# A two-helix minibinder against a bacterial SLT domain protein

The target is a bacterial transglycosylase SLT domain-containing protein, and the sequence here may be just one domain of it. Its site spans loops, short strands and helices, mixing charged side chains with nonpolar patches.

Target sequence: MKKLIAAIAVAASVSWTCSASAFDVRGTDFEDAAARYGLDPVLLYSVALAESASGRGDNNISPWPWTLRTLNEPFYAMSREQAATRLQQLIDHKGKRVSVDIGFMQVNLFWHGHRVQNPIDLLDPITNLNTGAEILSETISSSPDDLELGIGRYHNWKDEARSRSYGKRVLSIYQQLLNLQESRYAAKFNNRS

The starting binder has 63 residues, arranged as an N-terminal loop and two helices: SEEGPYTKESREKDKKYYRTMIKFLQPFIKGLKQKIKDDPNDKEAQLFLKLIQDLVKSLEKDI

Computed backbone of the complex, before any changes:
């Protein structure tokens, strides 16, 4: 019986390390930013996935820090430097109030640029996560009895149908990541002797 | 800024972004399907496949 449990635990451990899963918020900047603003770190990561999910060519999916989005030009840069060059070109052409979504959390420069000293700072992953977490905390607090709507207001405040579509999307991701995290913890506890 | 400026406002920007995201997610859907084919009891791959397919469906609804 115990030998059987140990064999299963080894296989489960190899399985989770070999899967397409790269999800783990522990010890990450997502955990730190979420704690600063009183958010669930898995929820913050779920918003980042909804905003900037990318395939990275290693069979993993994750939020991408070098993501820019304008009306007609979504851009997944290969590096911070490439993203900074593109962002500066947009600012030089259209001004500091250009509507562009930046980084992990897709923080919009027109609406939220006042939260940082320089627009380029929103490409710093820690600054981006903290800024996005601040915004998300505010939108959730705006609807304390309706989390779906509060989350949705991160994406679209005025259009309730679009806000709820977004909120449902994030909550679906959130629940599935909680299930995945729970499966990993169950495997870990079953490996304990 | 004043009464709910936290939104990404353009439906057209959303549509183009969502199409791009869906395109970038396809290789991972393919990879996860192959992983499950090779090991039908890979529960983590099954959960991630469901997550990504649901994400794609949700994005498609907003296009």

Binder helix 1 runs past target R69, Y76 and I61, while helix 2 follows the target helix bearing R169, Q176 and L180. Every structure here is computed, and every binding outcome is inferred from those models without any measurement. Each round mutates the reference, meaning the best design so far, and is compared with it.

## Helix 2 and the N-terminal loop

Round 1 changes D to L at position 62 and gives a large predicted loss. In the reference, this aspartate near the end of helix 2 hydrogen-bonds to target S165 and forms a salt bridge with target R169. Leucine can do neither, which may explain the loss, although the variant has no reliable bound model to inspect.

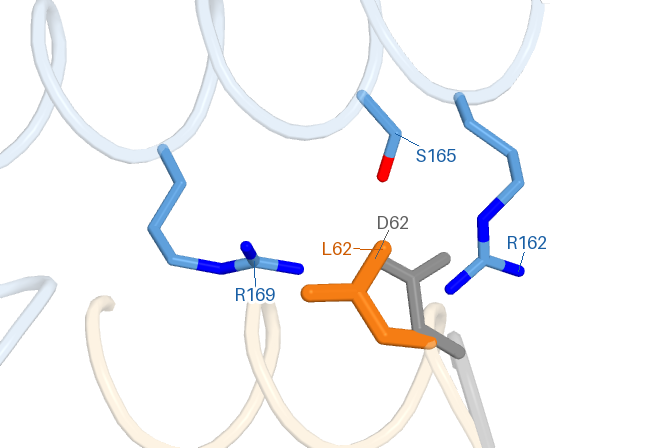
D to L at position 62, overlaid on the reference pose, with the old side chain gray, the new one orange and target R162, S165 and R169 blue. Each close-up shows one of several predicted models, with close polar atoms joined by dashes; the text follows the consensus of the predictions, so the two can differ.

Round 2 combines P to E at position 5 with F to L at position 48, and is predicted to weaken binding greatly. Binder P5, in the loop, rests on target W111, while F48, in helix 2, contacts target S21, F23, I61 and L180. The variant's placement is uncertain, and this round alone cannot divide the loss between the mutations.

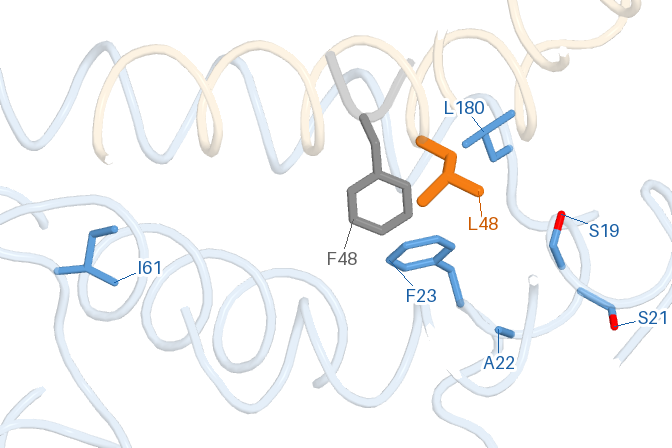
F to L at position 48, with target S21, F23, I61 and L180.

In round 3, L to T at position 55 is predicted to diminish binding sharply. Binder L55 lies against target R169, whose long side chain offers nonpolar surface as well as charge. The shorter, more polar threonine probably covers that surface poorly, though its contacts cannot be assigned.

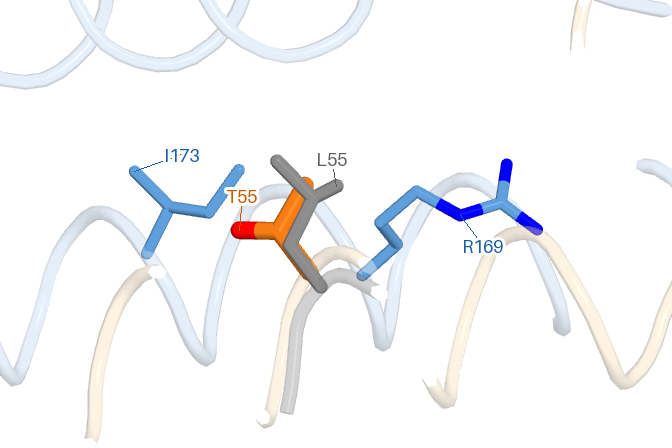
L to T at position 55, overlaid on the reference pose beside target R169 and I173.

Round 4, E to L at position 44, brings a large predicted loss. Binder E44 touches target L180 and pairs with the positive charge of target R184. Leucine could in principle keep the packing but not the salt bridge, and no dependable complex emerges.

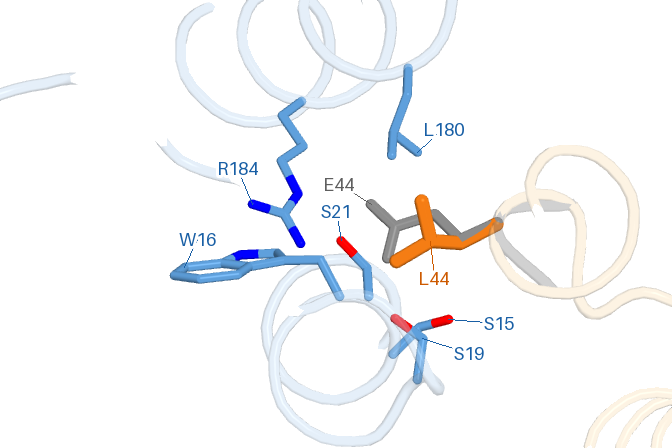
E to L at position 44, overlaid on the reference pose near target W16, L180 and R184.

## Polar and aromatic positions across the interface

Round 5 changes D to W at position 14 and is predicted to weaken binding severely. From helix 1, D14 forms salt bridges with target R69 and R162 and a hydrogen bond with target H155. The variant cannot be placed with confidence, plausibly because a bulky neutral ring fits badly where a small acid sits between positive charges.

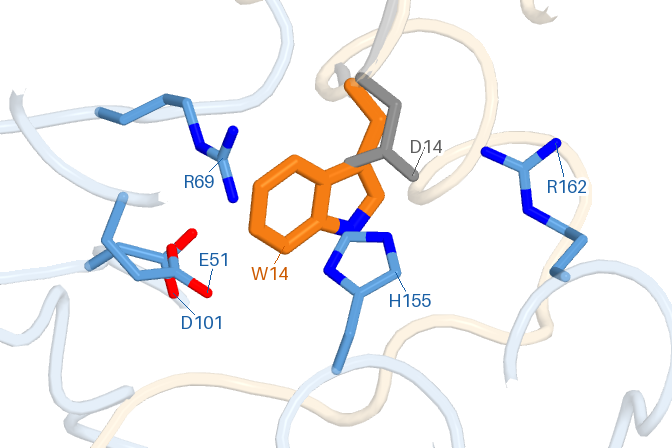
D to W at position 14, overlaid on the reference pose among target R69, H155 and R162.

For round 6, E to S at position 44 yields a large predicted loss. Serine is polar, but uncharged and too short to replace glutamate's link to target R184, and the binding mode is unresolved. Since leucine also fares badly here, the charge or reach of glutamate seems to matter in the starting design.

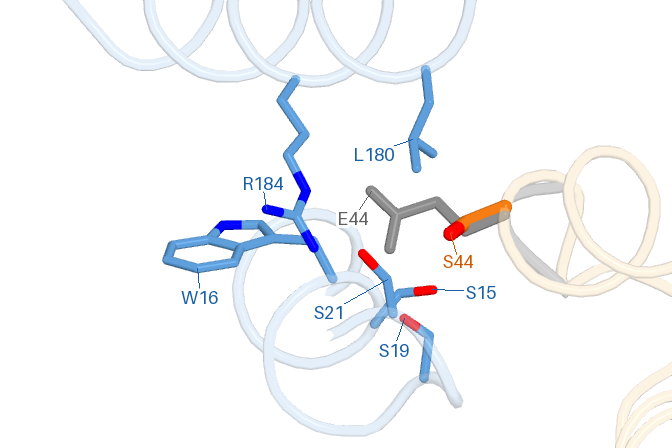
E to S at position 44, overlaid on the reference pose near target S21, L180 and R184.

Round 7 pairs Y to F at position 6 with K to E at position 8, and is predicted to diminish binding greatly. Binder Y6 leans on target W157, whereas K8, in helix 1, has no persistent partner. One mutation removes a hydroxyl and the other reverses a charge. Without a trustworthy pose, the contacts do not explain the loss or single out either change.

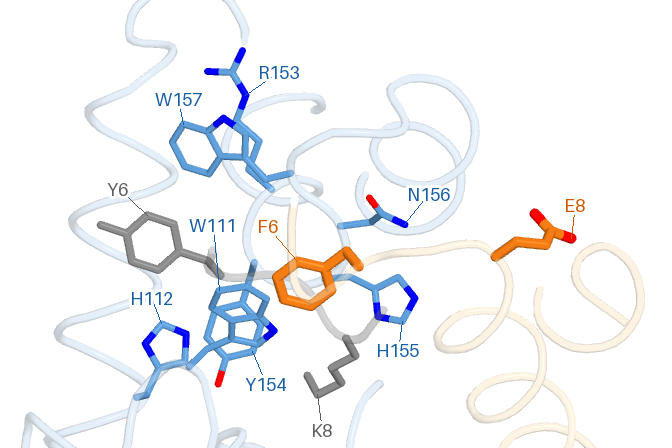
Y to F at position 6 and K to E at position 8, overlaid on the reference pose near target W111, N156 and W157.

In round 8, Y to N at position 18 produces a large predicted loss. This helix 1 tyrosine hydrogen-bonds to target H155. Asparagine can also form hydrogen bonds but probably cannot span the same distance, and the variant's position on the target is unclear.

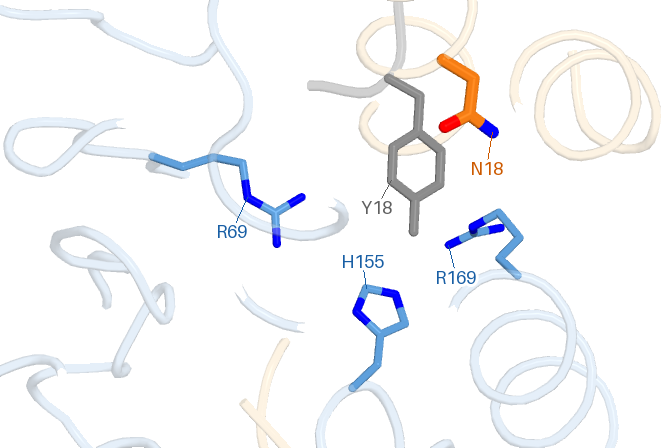
Y to N at position 18, with target R69, H155 and R169.

## The target-facing side of helix 2

Round 9, D to Q at position 62, is predicted to weaken binding greatly. Glutamine might preserve the hydrogen bond to target S165, but not the salt bridge to target R169, and no convincing pose results. Taken with the leucine variant, this suggests that the position needs a negative charge more than polarity alone.

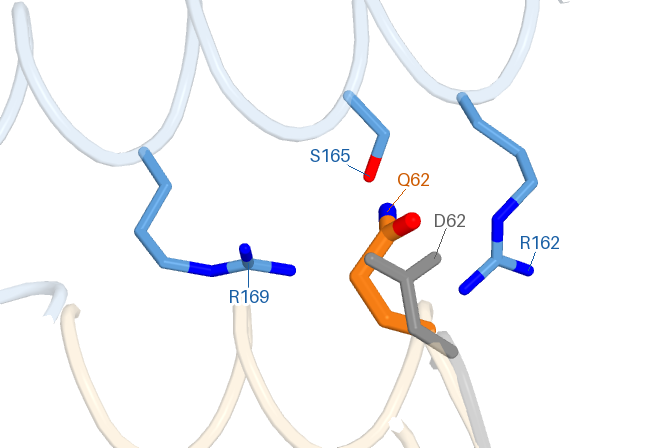
D to Q at position 62, overlaid on the reference pose beside target R162, S165 and R169.

Round 10 changes S to W at position 58, with a large predicted loss. Binder S58 sits against target R169 and hydrogen-bonds to it through both side chain and backbone. Tryptophan removes the hydroxyl and may crowd this close approach, though its own contacts are undetermined.

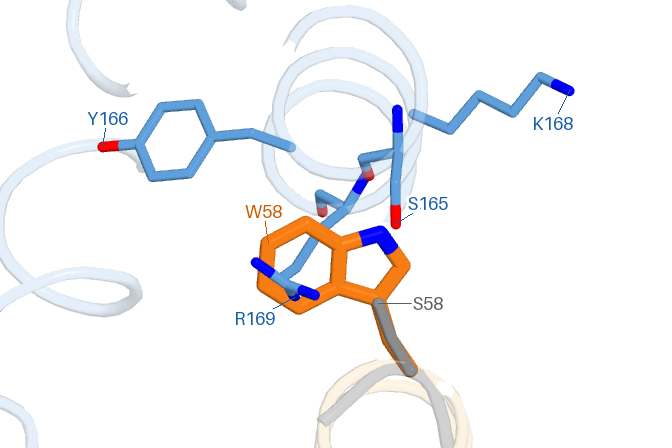
S to W at position 58, overlaid on the reference pose near target S165, K168 and R169.

Round 11 makes F to L at position 48 alone and gives a large predicted gain. Leucine keeps contact with target F23 and L180 but gives up S21 and I61. The pose shifts, and binder K16 leaves target N72. A smaller hydrophobic side chain may let the helices settle more comfortably.

This variant becomes the reference. It differs from the round 2 variant only at position 5, which implicates the proline-to-glutamate change in that earlier loss.

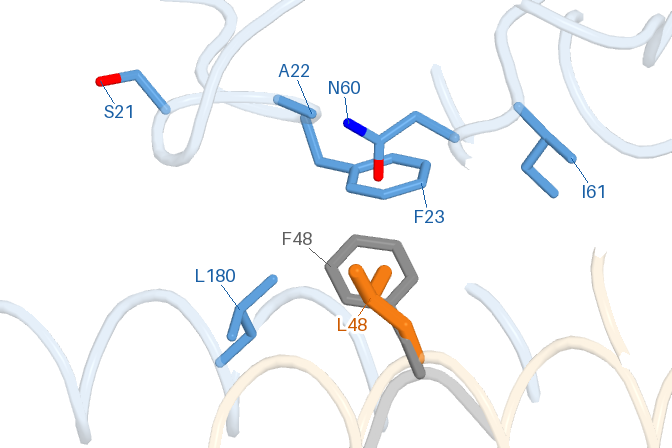
F to L at position 48, with target F23, N60, I61 and L180.

## The N-terminus and the middle of helix 2

In round 12, S to H at position 1 is predicted to strengthen binding. Serine contributes only a backbone hydrogen bond with target Y154. Histidine keeps it, hydrogen-bonds to target E51 and nestles among target E51, D101, Q106, Y154 and H155. Its polar ring seems well suited to this largely polar pocket.

Elsewhere, binder E3 reaches target W111, binder M21 reaches target E51, and target R162 trades its salt bridge with binder D14 for one with D62. The reference now carries H1 and L48.

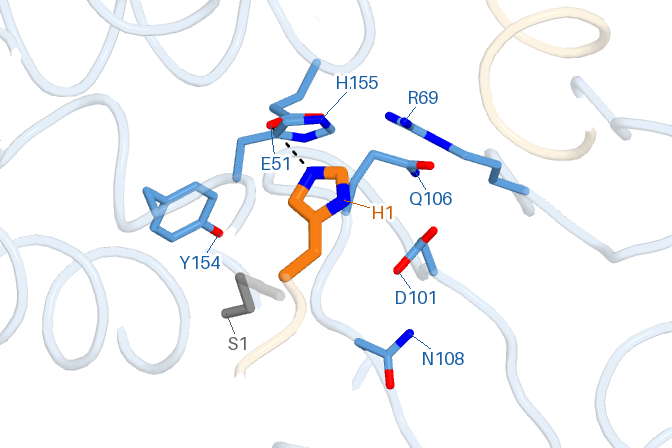
S to H at position 1, with target E51, D101, Q106, Y154 and H155.

Round 13 changes L to W at position 55 and is predicted to diminish binding steeply. Leucine's contact with target R169 gives way to a complex that cannot be modelled reliably. With both threonine and tryptophan disfavored, the likely preference is for a medium-sized nonpolar side chain.

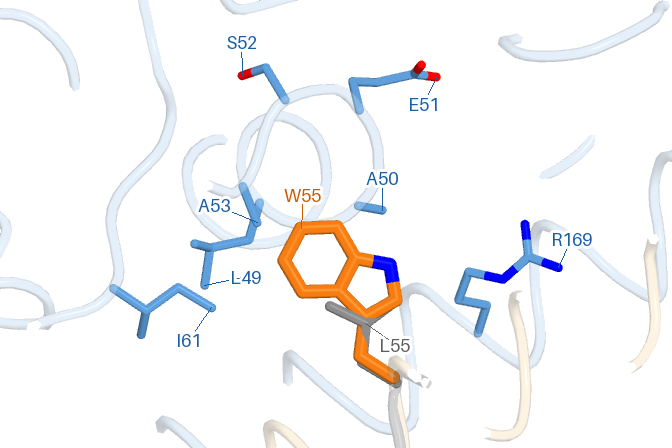
L to W at position 55, overlaid on the reference pose near target A50, S52, I61 and R169.

Round 14, L to M at position 47, leaves predicted binding about the same. Leucine touches target L180, and the longer methionine also reaches N179 and S183 on that helix. Binder H1 adds a hydrogen bond to target H155. These extra contacts bring no evident benefit, so the reference keeps L47.

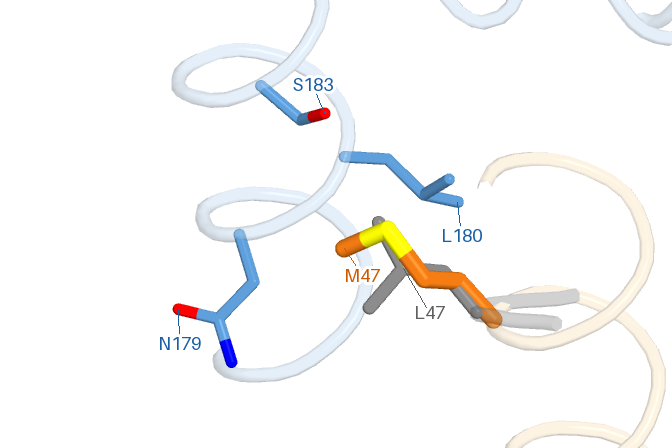
L to M at position 47, with target N179, L180 and S183.

## The N-terminal loop and helix 1

Round 15 combines E to W at position 3 with F to T at position 28, and is predicted to boost binding. Where binder E3 touches only target W111, tryptophan spreads across target W111, H112, I135, T139 and W157, a partly aromatic surface that should suit a broad ring. In helix 1, threonine retains phenylalanine's contacts with target N59, N60 and I61 and adds a hydrogen bond to the N60 backbone.

Binder K16 also gains contact with target P74, and binder Y17 with target T67. Either mutation could account for the gain, and both enter the reference.

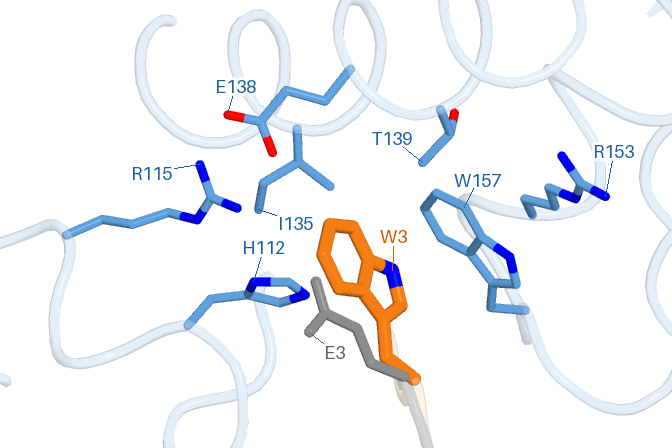
E to W at position 3, with target H112, I135, T139 and W157.

In round 16, K to L at position 16 has little predicted effect on binding. Lysine hydrogen-bonds to the backbone of target L71 and N72 and touches target P74, whereas leucine simply lies against N72 and P74. Contacts also rearrange around the binder's N-terminus. Packing may offset the lost hydrogen bonds, and K16 stays.

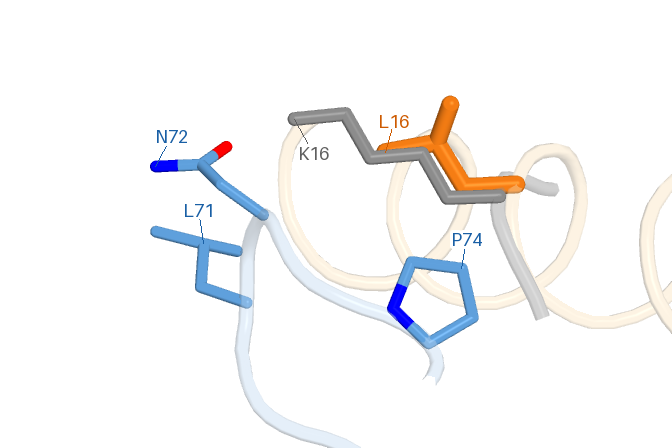
K to L at position 16, with target L71, N72 and P74.

Round 17 changes Y to D at position 17, with no clear predicted gain or loss. Tyrosine hydrogen-bonds to target T67, Q106 and the E51 backbone, and its packing partners include target R69, P74 and Y76. Aspartate gives up most of this network but forms a salt bridge with R69, while sitting near the like charge of target D101. The new ion pair may compensate, although contacts also shift at both ends of the binder. The reference retains Y17.

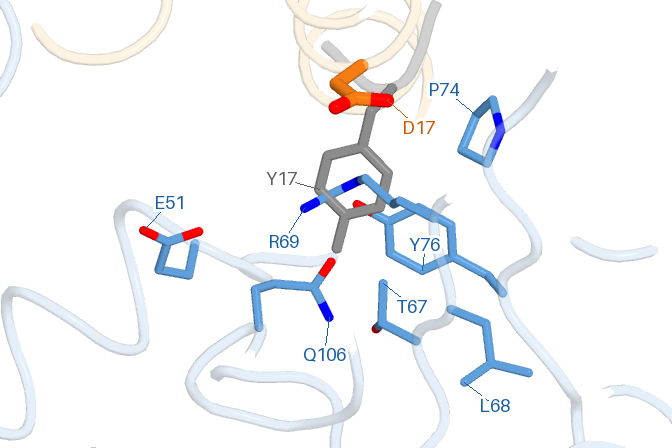
Y to D at position 17, with target E51, T67, R69, Y76 and Q106.

Round 18, Y to I at position 6, is predicted to leave binding essentially unchanged. In this reference, tyrosine rests on target N156, D159 and R162. Isoleucine touches the same residues, with some reshuffling of nearby loop contacts, so the aromatic ring appears dispensable here. The mutation is not carried forward.

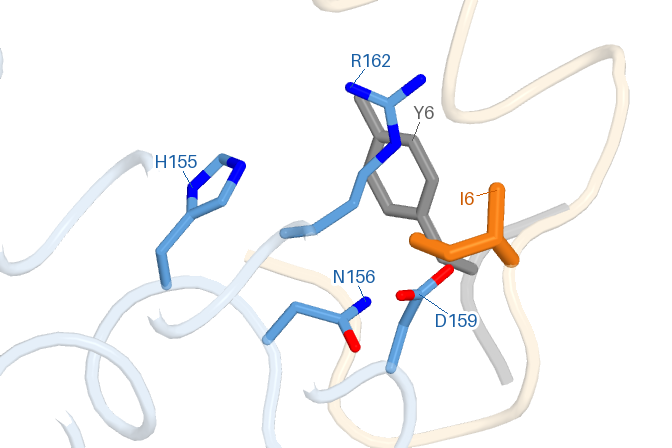
Y to I at position 6, with target N156, D159 and R162.

## The whole interface

The best design is the round 15 variant, with a large predicted gain over the start. It carries S to H at position 1, E to W at position 3, F to T at position 28 and F to L at position 48, and its interface is modelled with confidence.

Final sequence: HEWGPYTKESREKDKKYYRTMIKFLQPTIKGLKQKIKDDPNDKEAQLLLKLIQDLVKSLEKDI

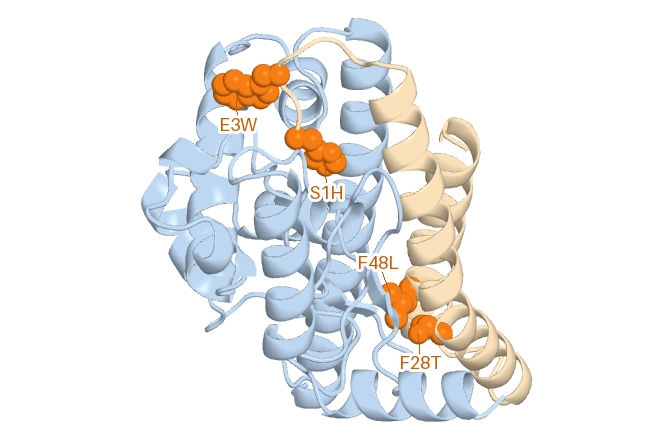
The final complex, with the target pale blue, the binder pale orange and side chains that differ from the start as orange spheres.

The predictions favor a binder that engages this target with its N-terminal loop as well as both helices. Histidine at position 1 suits the pocket around target E51. Tryptophan at position 3, against target W111 and W157, and threonine at position 28, beside target N60, are supported only as a pair. Leucine is preferred to phenylalanine at position 48, where it contacts target N60 in the final model.

Around the target's arginines, the models favor compact, well-matched side chains: binder D14 at target R69, binder D62 at target R162 and R169, and a small polar S58 and medium nonpolar L55 along R169. They also support keeping binder P5, Y18 and E44, although the starting contacts of P5 and Y18 and the salt bridge of E44 are absent from the final model. Binder positions 6, 16, 17 and 47 each tolerate a substitution, so a long contact list does not make a residue essential. The predictions argue against removing the acids at positions 14, 44 and 62, shortening the side chains at positions 18 and 55, or placing tryptophan at positions 14, 55 or 58.